Biochemist: The target is a HIT domain-containing protein from an Actinomycetes bacterium.

Target sequence: MPSEPEDCLFCGLVADGDHVASADGFVAIRDINPLSDTHLLVLPERHVDTFKDIDAFPDEEAGRMLRFVAETARAVGLEDYRVLVNVGAGAGQTIFHLHWHVLGGRVDAGRVATALADVKG

Starting nanobody, numbered sequentially along the chain: DVQLVESGGGLVQPGGSLRLSCAASGRTSSIYFMGWFRQAPGKAREFVVAITRTGFILDAVSLEGRFTISRDNAKNTVYLQINSLRPEDTAVYYCASSTSGDFLNLYSSKPYDYWGQGTLVTVSS

The two are predicted to dock like this:
Amino acid sequence: MPSEPEDCLFCGLVADGDHVASADGFVAIRDINPLSDTHLLVLPERHVDTFKDIDAFPDEEAGRMLRFVAETARAVGLEDYRVLVNVGAGAGQTIFHLHWHVLGGRVDAGRVATALADVKG
Amino acid sequence: DVQLVESGGGLVQPGGSLRLSCAASGRTSSIYFMGWFRQAPGKAREFVVAITRTGFILDAVSLEGRFTISRDNAKNTVYLQINSLRPEDTAVYYCASSTSGDFLNLYSSKPYDYWGQGTLVTVSS
Repeated sequence: MPSEPEDCLFCGLVADGDHVASADGFVAIRDINPLSDTHLLVLPERHVDTFKDIDAFPDEEAGRMLRFVAETARAVGLEDYRVLVNVGAGAGQTIFHLHWHVLGGRVDAGRVATALADVKG
Repeated sequence: DVQLVESGGGLVQPGGSLRLSCAASGRTSSIYFMGWFRQAPGKAREFVVAITRTGFILDAVSLEGRFTISRDNAKNTVYLQINSLRPEDTAVYYCASSTSGDFLNLYSSKPYDYWGQGTLVTVSS
């Protein structure tokens, strides 16, 4: 279910949360239910519900978002990692504030299998 | 060569605030990023926060956002604002910089090639 910015958990974490990394317009935070040894969430400060809405970002800002994802992975010491985004409830998105998953280190196969099996009706 | 001089350490009460300064001199145009580390008595030196030339900031999440780095480019100085001080924050705080441009794992001390002398922060009792 798309959320309004004032009710959005991630908007609150942008404003008040402890950030692993930050730059103008973007923050990185830890996932509280990690799927791997390192599991970060990278997100824009401003509220956009899903990747379907990527056109809401000017080209320069979208480019900075992608570079911030990569810079965050390097800064925390990941040499190899996965970057993924769940788009919509049917694909497992549960918080409707655009966020990128950065997964590094050993992957918890049991938790990944559970997450991929999570079906929203 | 780069020289780093910390200042602003001292004795503070729990719950108080302190602002540390690190003035850089010498070949400051060669600095790619700067950061703060700390070492408590009997403990290993640990990462606190870093800032790159472009404004990317990496934080030690365990410090719960109480430590904020900022930069004054005109003075070649970075600052560490420490809020809500706790006794476990008692440590010598070191400023560090890198001229190598290697951004892999900024938590590690390895990419930092210049270090200040440290400034002592003591949280009371």

Structural biologist: Every structure and binding outcome here comes from a computational prediction, and none from an assay.

Biochemist: The first trial is T to K at position 54, in the binder's CDR2. What happens?

Structural biologist: It is predicted to be very harmful. T54 only grazes the target's E71, and with lysine the model finds no reliable binding mode. A positive charge near a glutamate looks attractive, so the contacts don't explain the loss. The starting design remains the template, our running best.

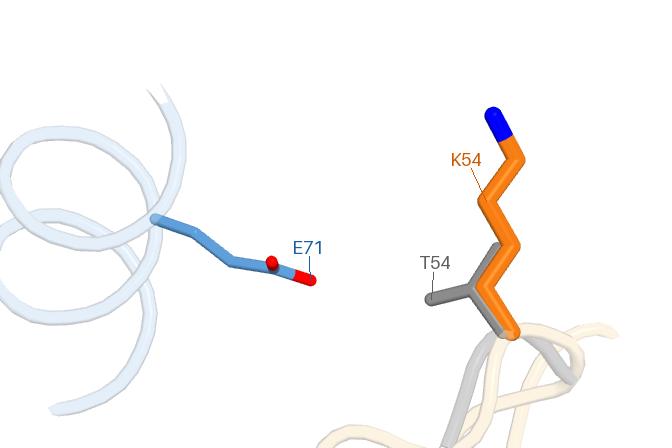
T to K at position 54 near target E71, overlaid on the earlier pose, with the old side chain gray, the new one orange and the target blue. Dashes in these pictures mark polar contacts in a single prediction; the text follows the consensus of the predictions, so the two can differ.

Biochemist: What about L to V at position 106, in CDR3?

Structural biologist: That underperforms badly in silico. The binder's L106 rests against target A75, and their backbones share a hydrogen bond. Valine leaves the pose uncertain, perhaps because it is shorter and branches right beside the backbone.

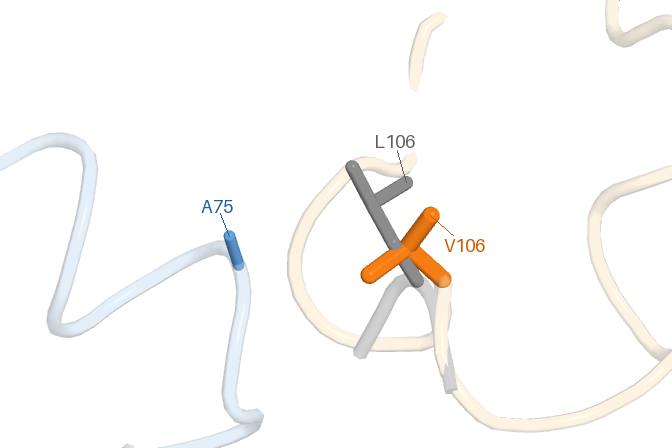
L to V at position 106 beside target A75, overlaid on the earlier pose.

Biochemist: And L to M at the same position?

Structural biologist: Methionine is also predicted to be very harmful, with no dependable docking. It is hydrophobic and long enough to reach, so the contact with A75 seems to need leucine's particular shape.

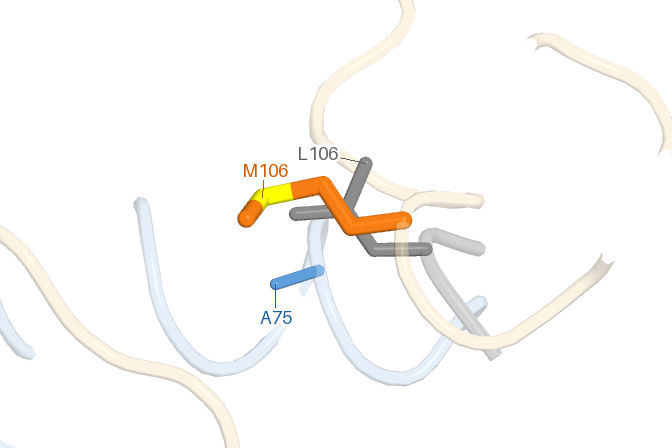
L to M at position 106 beside target A75, overlaid on the earlier pose.

Biochemist: How does F to E at position 56, in CDR2, fare?

Structural biologist: It underperforms by a wide margin in silico. The binder's F56 lies against target A21, on a strand, and F68, E71, T72 and A75, on a helix. With glutamate there is no trustworthy pose. A negative charge probably suits neither this largely nonpolar patch nor nearby E71.

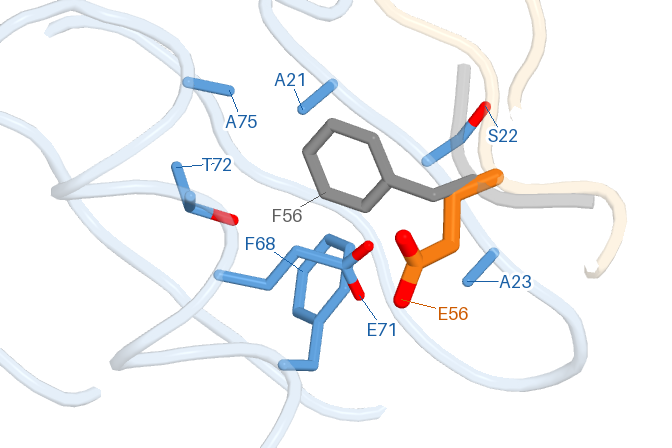
F to E at position 56, overlaid on the earlier pose, with target A21, F68, E71, T72 and A75.

Biochemist: Then F to V at position 56?

Structural biologist: The replacement is predicted to be very harmful. Valine is nonpolar, yet the model cannot place the binder with confidence. I infer that it is too small to span strand and helix as the ring does.

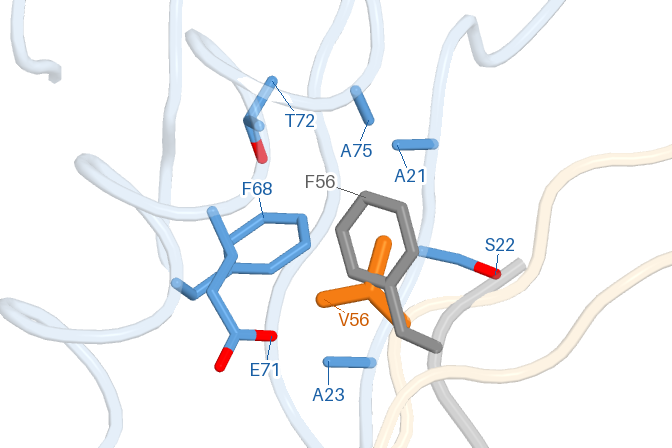
F to V at position 56, with target A21, F68, E71, T72 and A75.

Biochemist: What does T to D at position 99, in CDR3, do?

Structural biologist: It outperforms the template in silico and takes its place. Neither threonine nor aspartate keeps steady contact with the target, but the backbones of binder G101 and F103 gain hydrogen bonds to target R74. The effect looks indirect, possibly through the shape of the loop.

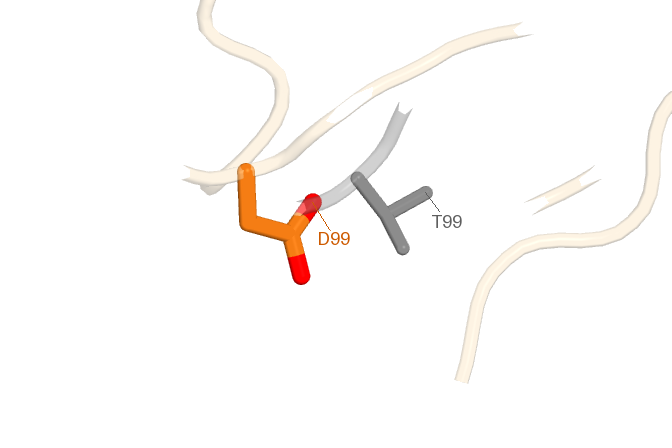
T to D at position 99, with no target residue close enough to draw.

Biochemist: With D99 in place, what about L to Y at position 106?

Structural biologist: Tyrosine is predicted to be very harmful. Leucine's packing and backbone bond at target A75 give way to an unsettled pose. A bulky ring may fit here no better than valine or methionine.

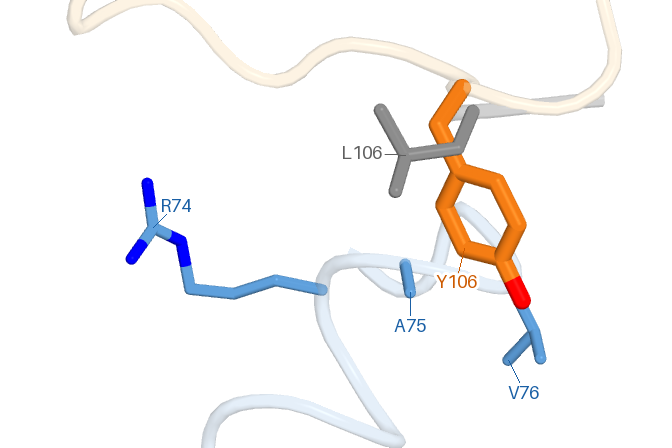
L to Y at position 106, overlaid on the earlier pose, with target R74, A75 and V76.

Biochemist: And F to Y at position 56?

Structural biologist: In silico it underperforms severely. Only a hydroxyl is added, but no credible complex emerges. The patch around target F68 and T72 may lack room or a partner for that group. With glutamate and valine, this suggests a need for a plain nonpolar ring.

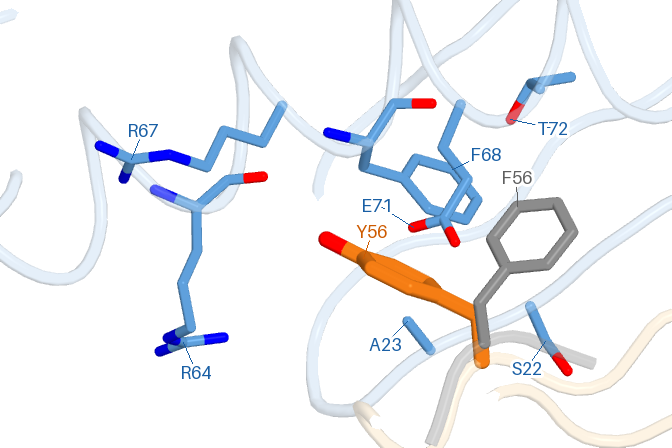
F to Y at position 56, overlaid on the earlier pose, with target residues including F68, E71 and T72.

Biochemist: How about L to I at position 58, in CDR2?

Structural biologist: It is predicted to be very harmful. The binder's L58 nestles against target V20 and A75, whereas isoleucine yields no reliable pose. They are isomers, so the earlier branch point is the likely problem.

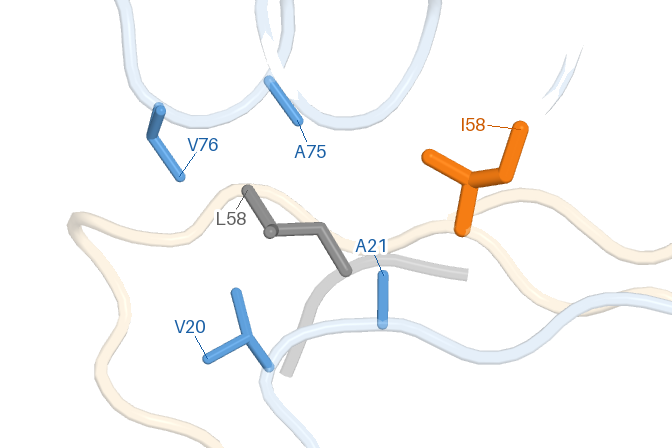
L to I at position 58, with target V20, A21, A75 and V76.

Biochemist: And L to I at position 104, in CDR3?

Structural biologist: That is predicted to be harmless, though no gain, so the template stays. L104 touches target G77 and E79 and makes a backbone hydrogen bond with G77. Isoleucine keeps only the packing against G77, suggesting that the other contacts are dispensable.

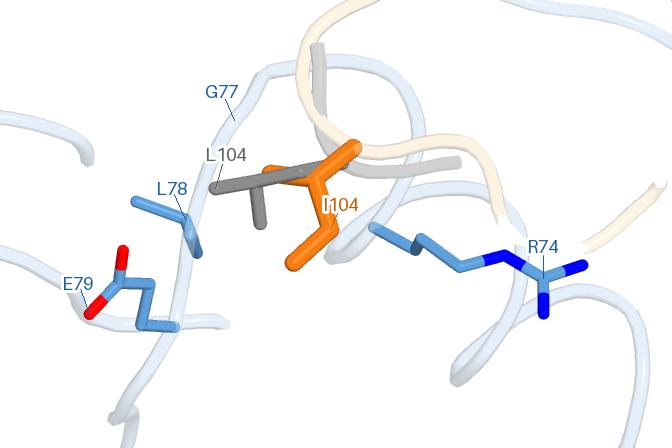
L to I at position 104, with target R74, G77, L78 and E79.

Biochemist: What comes of D to E at position 59, in CDR2?

Structural biologist: In silico it performs about as well as the template, which keeps D59. Both residues hydrogen-bond to target V20, backbone to backbone, which presumably explains why a longer side chain matters little.

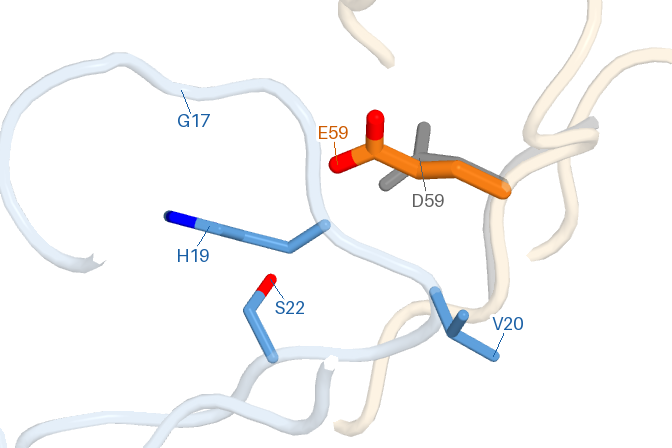
D to E at position 59, with target G17, H19, V20 and S22.

Biochemist: What about F to E at position 103, in CDR3?

Structural biologist: Glutamate is predicted to be very harmful. The binder's F103 lies against target R74 and A75, its backbone bonded to R74, and the variant has no convincing pose. Glutamate might have paired with the arginine, but it gives up the ring and probably brings like charge near target E71.

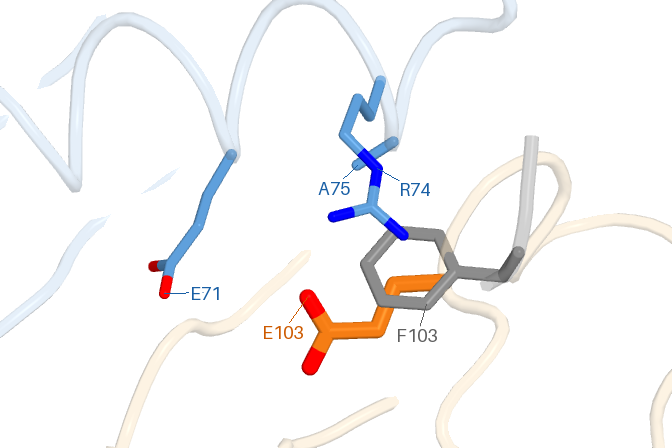
F to E at position 103, with target E71, R74 and A75.

Biochemist: And F to Y at position 103?

Structural biologist: Tyrosine outperforms phenylalanine in silico, and this becomes the template. It preserves the contacts with R74 and A75 and adds a hydrogen bond to target E71, plausibly through its hydroxyl. Elsewhere, the binder's framework residue V61 comes to rest against target R30.

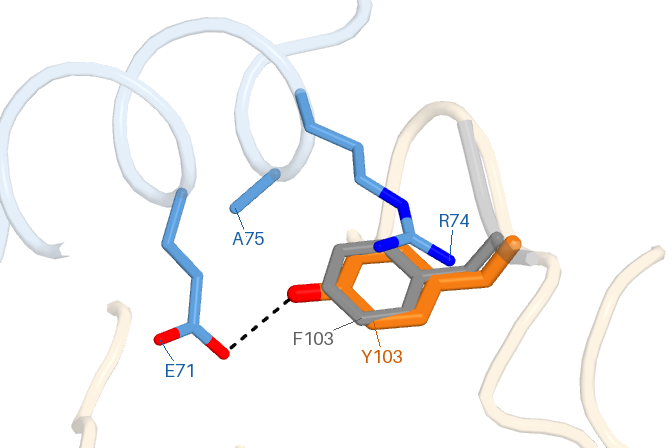
F to Y at position 103, with target E71, R74 and A75.

Biochemist: On that template, how does L to I at position 106 do?

Structural biologist: It underperforms heavily in silico. Even leucine's isomer leaves the docking unresolved. Together with valine, methionine and tyrosine, that points to a close shape requirement against target A75.

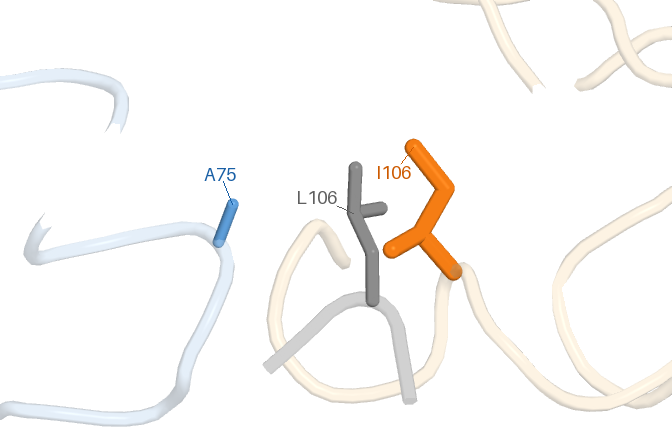
L to I at position 106, beside target A75.

Biochemist: What about T to H at position 52, in CDR2?

Structural biologist: Histidine is predicted to be very harmful. T52 brushes target E71, while H52 makes no lasting contact. The binder also loses the hydrogen bonds from G101 and Y103 to target R74, and from Y103 to E71. The larger side chain may displace CDR3.

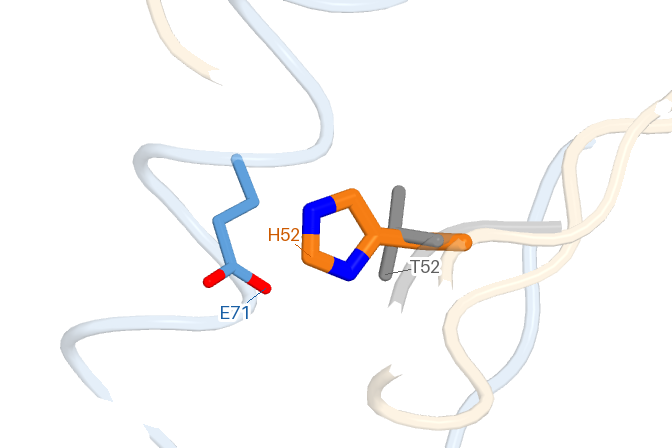
T to H at position 52, near target E71.

Biochemist: And L to V at position 58?

Structural biologist: Valine greatly underperforms leucine in silico. A pose with L58 against target V20 and A75 gives way to one the model cannot settle. Like isoleucine, valine branches next to the backbone, which seems to suit this spot poorly.

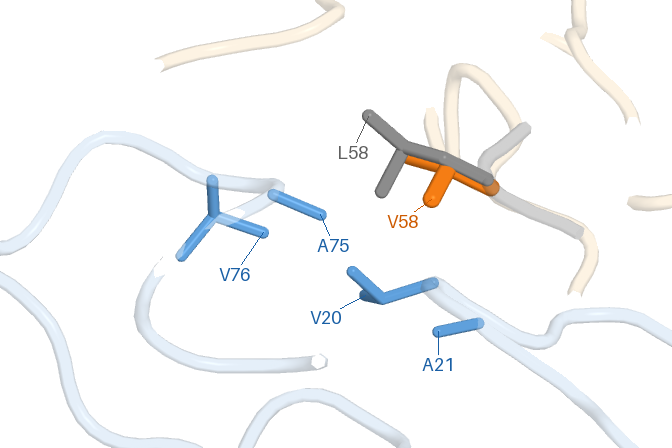
L to V at position 58, with target V20, A21, A75 and V76.

Biochemist: How does L to K at position 104 turn out?

Structural biologist: It is predicted to be helpful, and K104 enters the template. Leucine sits against target G77 and E79, whereas lysine only skims R74 and G77, and binder N105 loses its backbone hydrogen bond with R74. These contacts don't account for the gain.

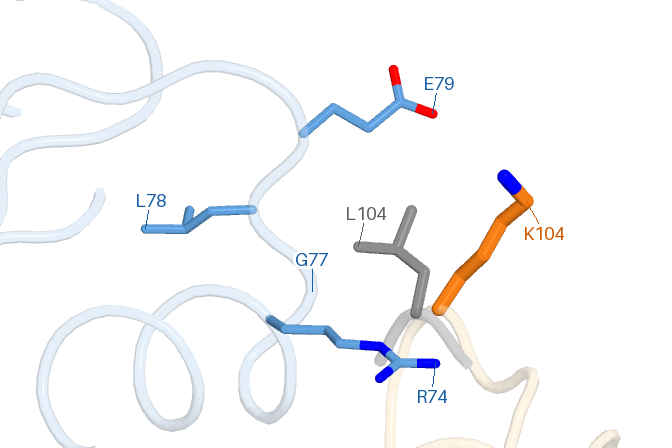
L to K at position 104, with target R74, G77, L78 and E79.

Biochemist: Then K to Y at position 104?

Structural biologist: That is predicted to be harmless but no better, so lysine stays. Tyrosine lies along target G77, L78 and E79 and hydrogen-bonds to the backbones of G77 and E79. Binder Y103 also packs against E71, and N105 regains its bond with R74. Extra contacts need not mean stronger predicted binding.

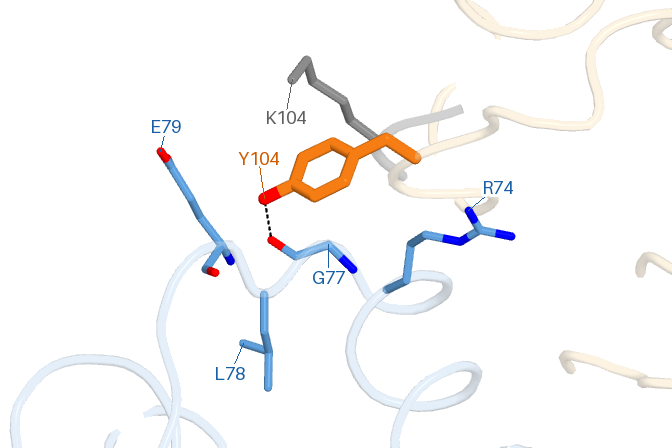
K to Y at position 104, with target R74, G77, L78 and E79.

Biochemist: Which design is best overall?

Structural biologist: The one with T to D at position 99, F to Y at position 103 and L to K at position 104. It far outperforms the start in silico, with a confidently modelled interface.

Final sequence: DVQLVESGGGLVQPGGSLRLSCAASGRTSSIYFMGWFRQAPGKAREFVVAITRTGFILDAVSLEGRFTISRDNAKNTVYLQINSLRPEDTAVYYCASSDSGDYKNLYSSKPYDYWGQGTLVTVSS

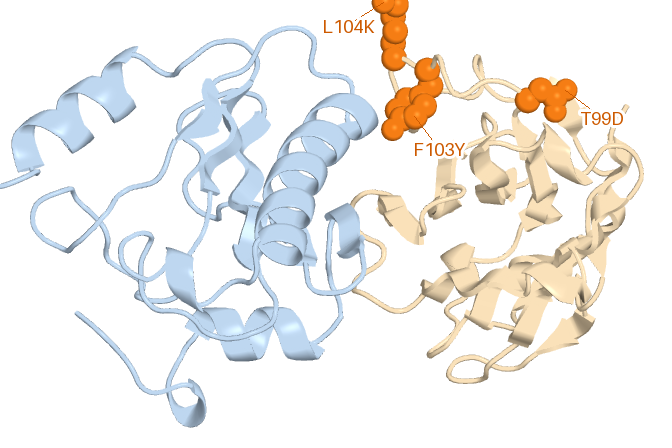
The final complex, with the target pale blue, the binder pale orange and the changed side chains as orange spheres.

Biochemist: What does this target want from a binder?

Structural biologist: The predictions favor nonpolar side chains of specific shape around the target's A75 and the neighboring strand. On the binder, that means phenylalanine at 56 and leucine at 58 and 106, where even close relatives are predicted to be very harmful. Backbone hydrogen bonds secure this core, from binder I57 to target S22, D59 to V20, and L106 to A75. Binder V61 and Y107 add packing against target R30 and V76.

In CDR3, the predictions favor aspartate at 99, apparently helping G101 and residue 103 bond to target R74, and an aromatic ring at 103. Tyrosine does best there, although its bond to E71 is not a steady feature of the final model. Position 104 is permissive, with lysine and tyrosine doing best, and 59 accepts either acidic residue.

The predictions argue against glutamate at 56 or 103, a hydroxyl on the ring at 56, early-branching side chains at 58 or 106, and the larger histidine at 52 or lysine at 54.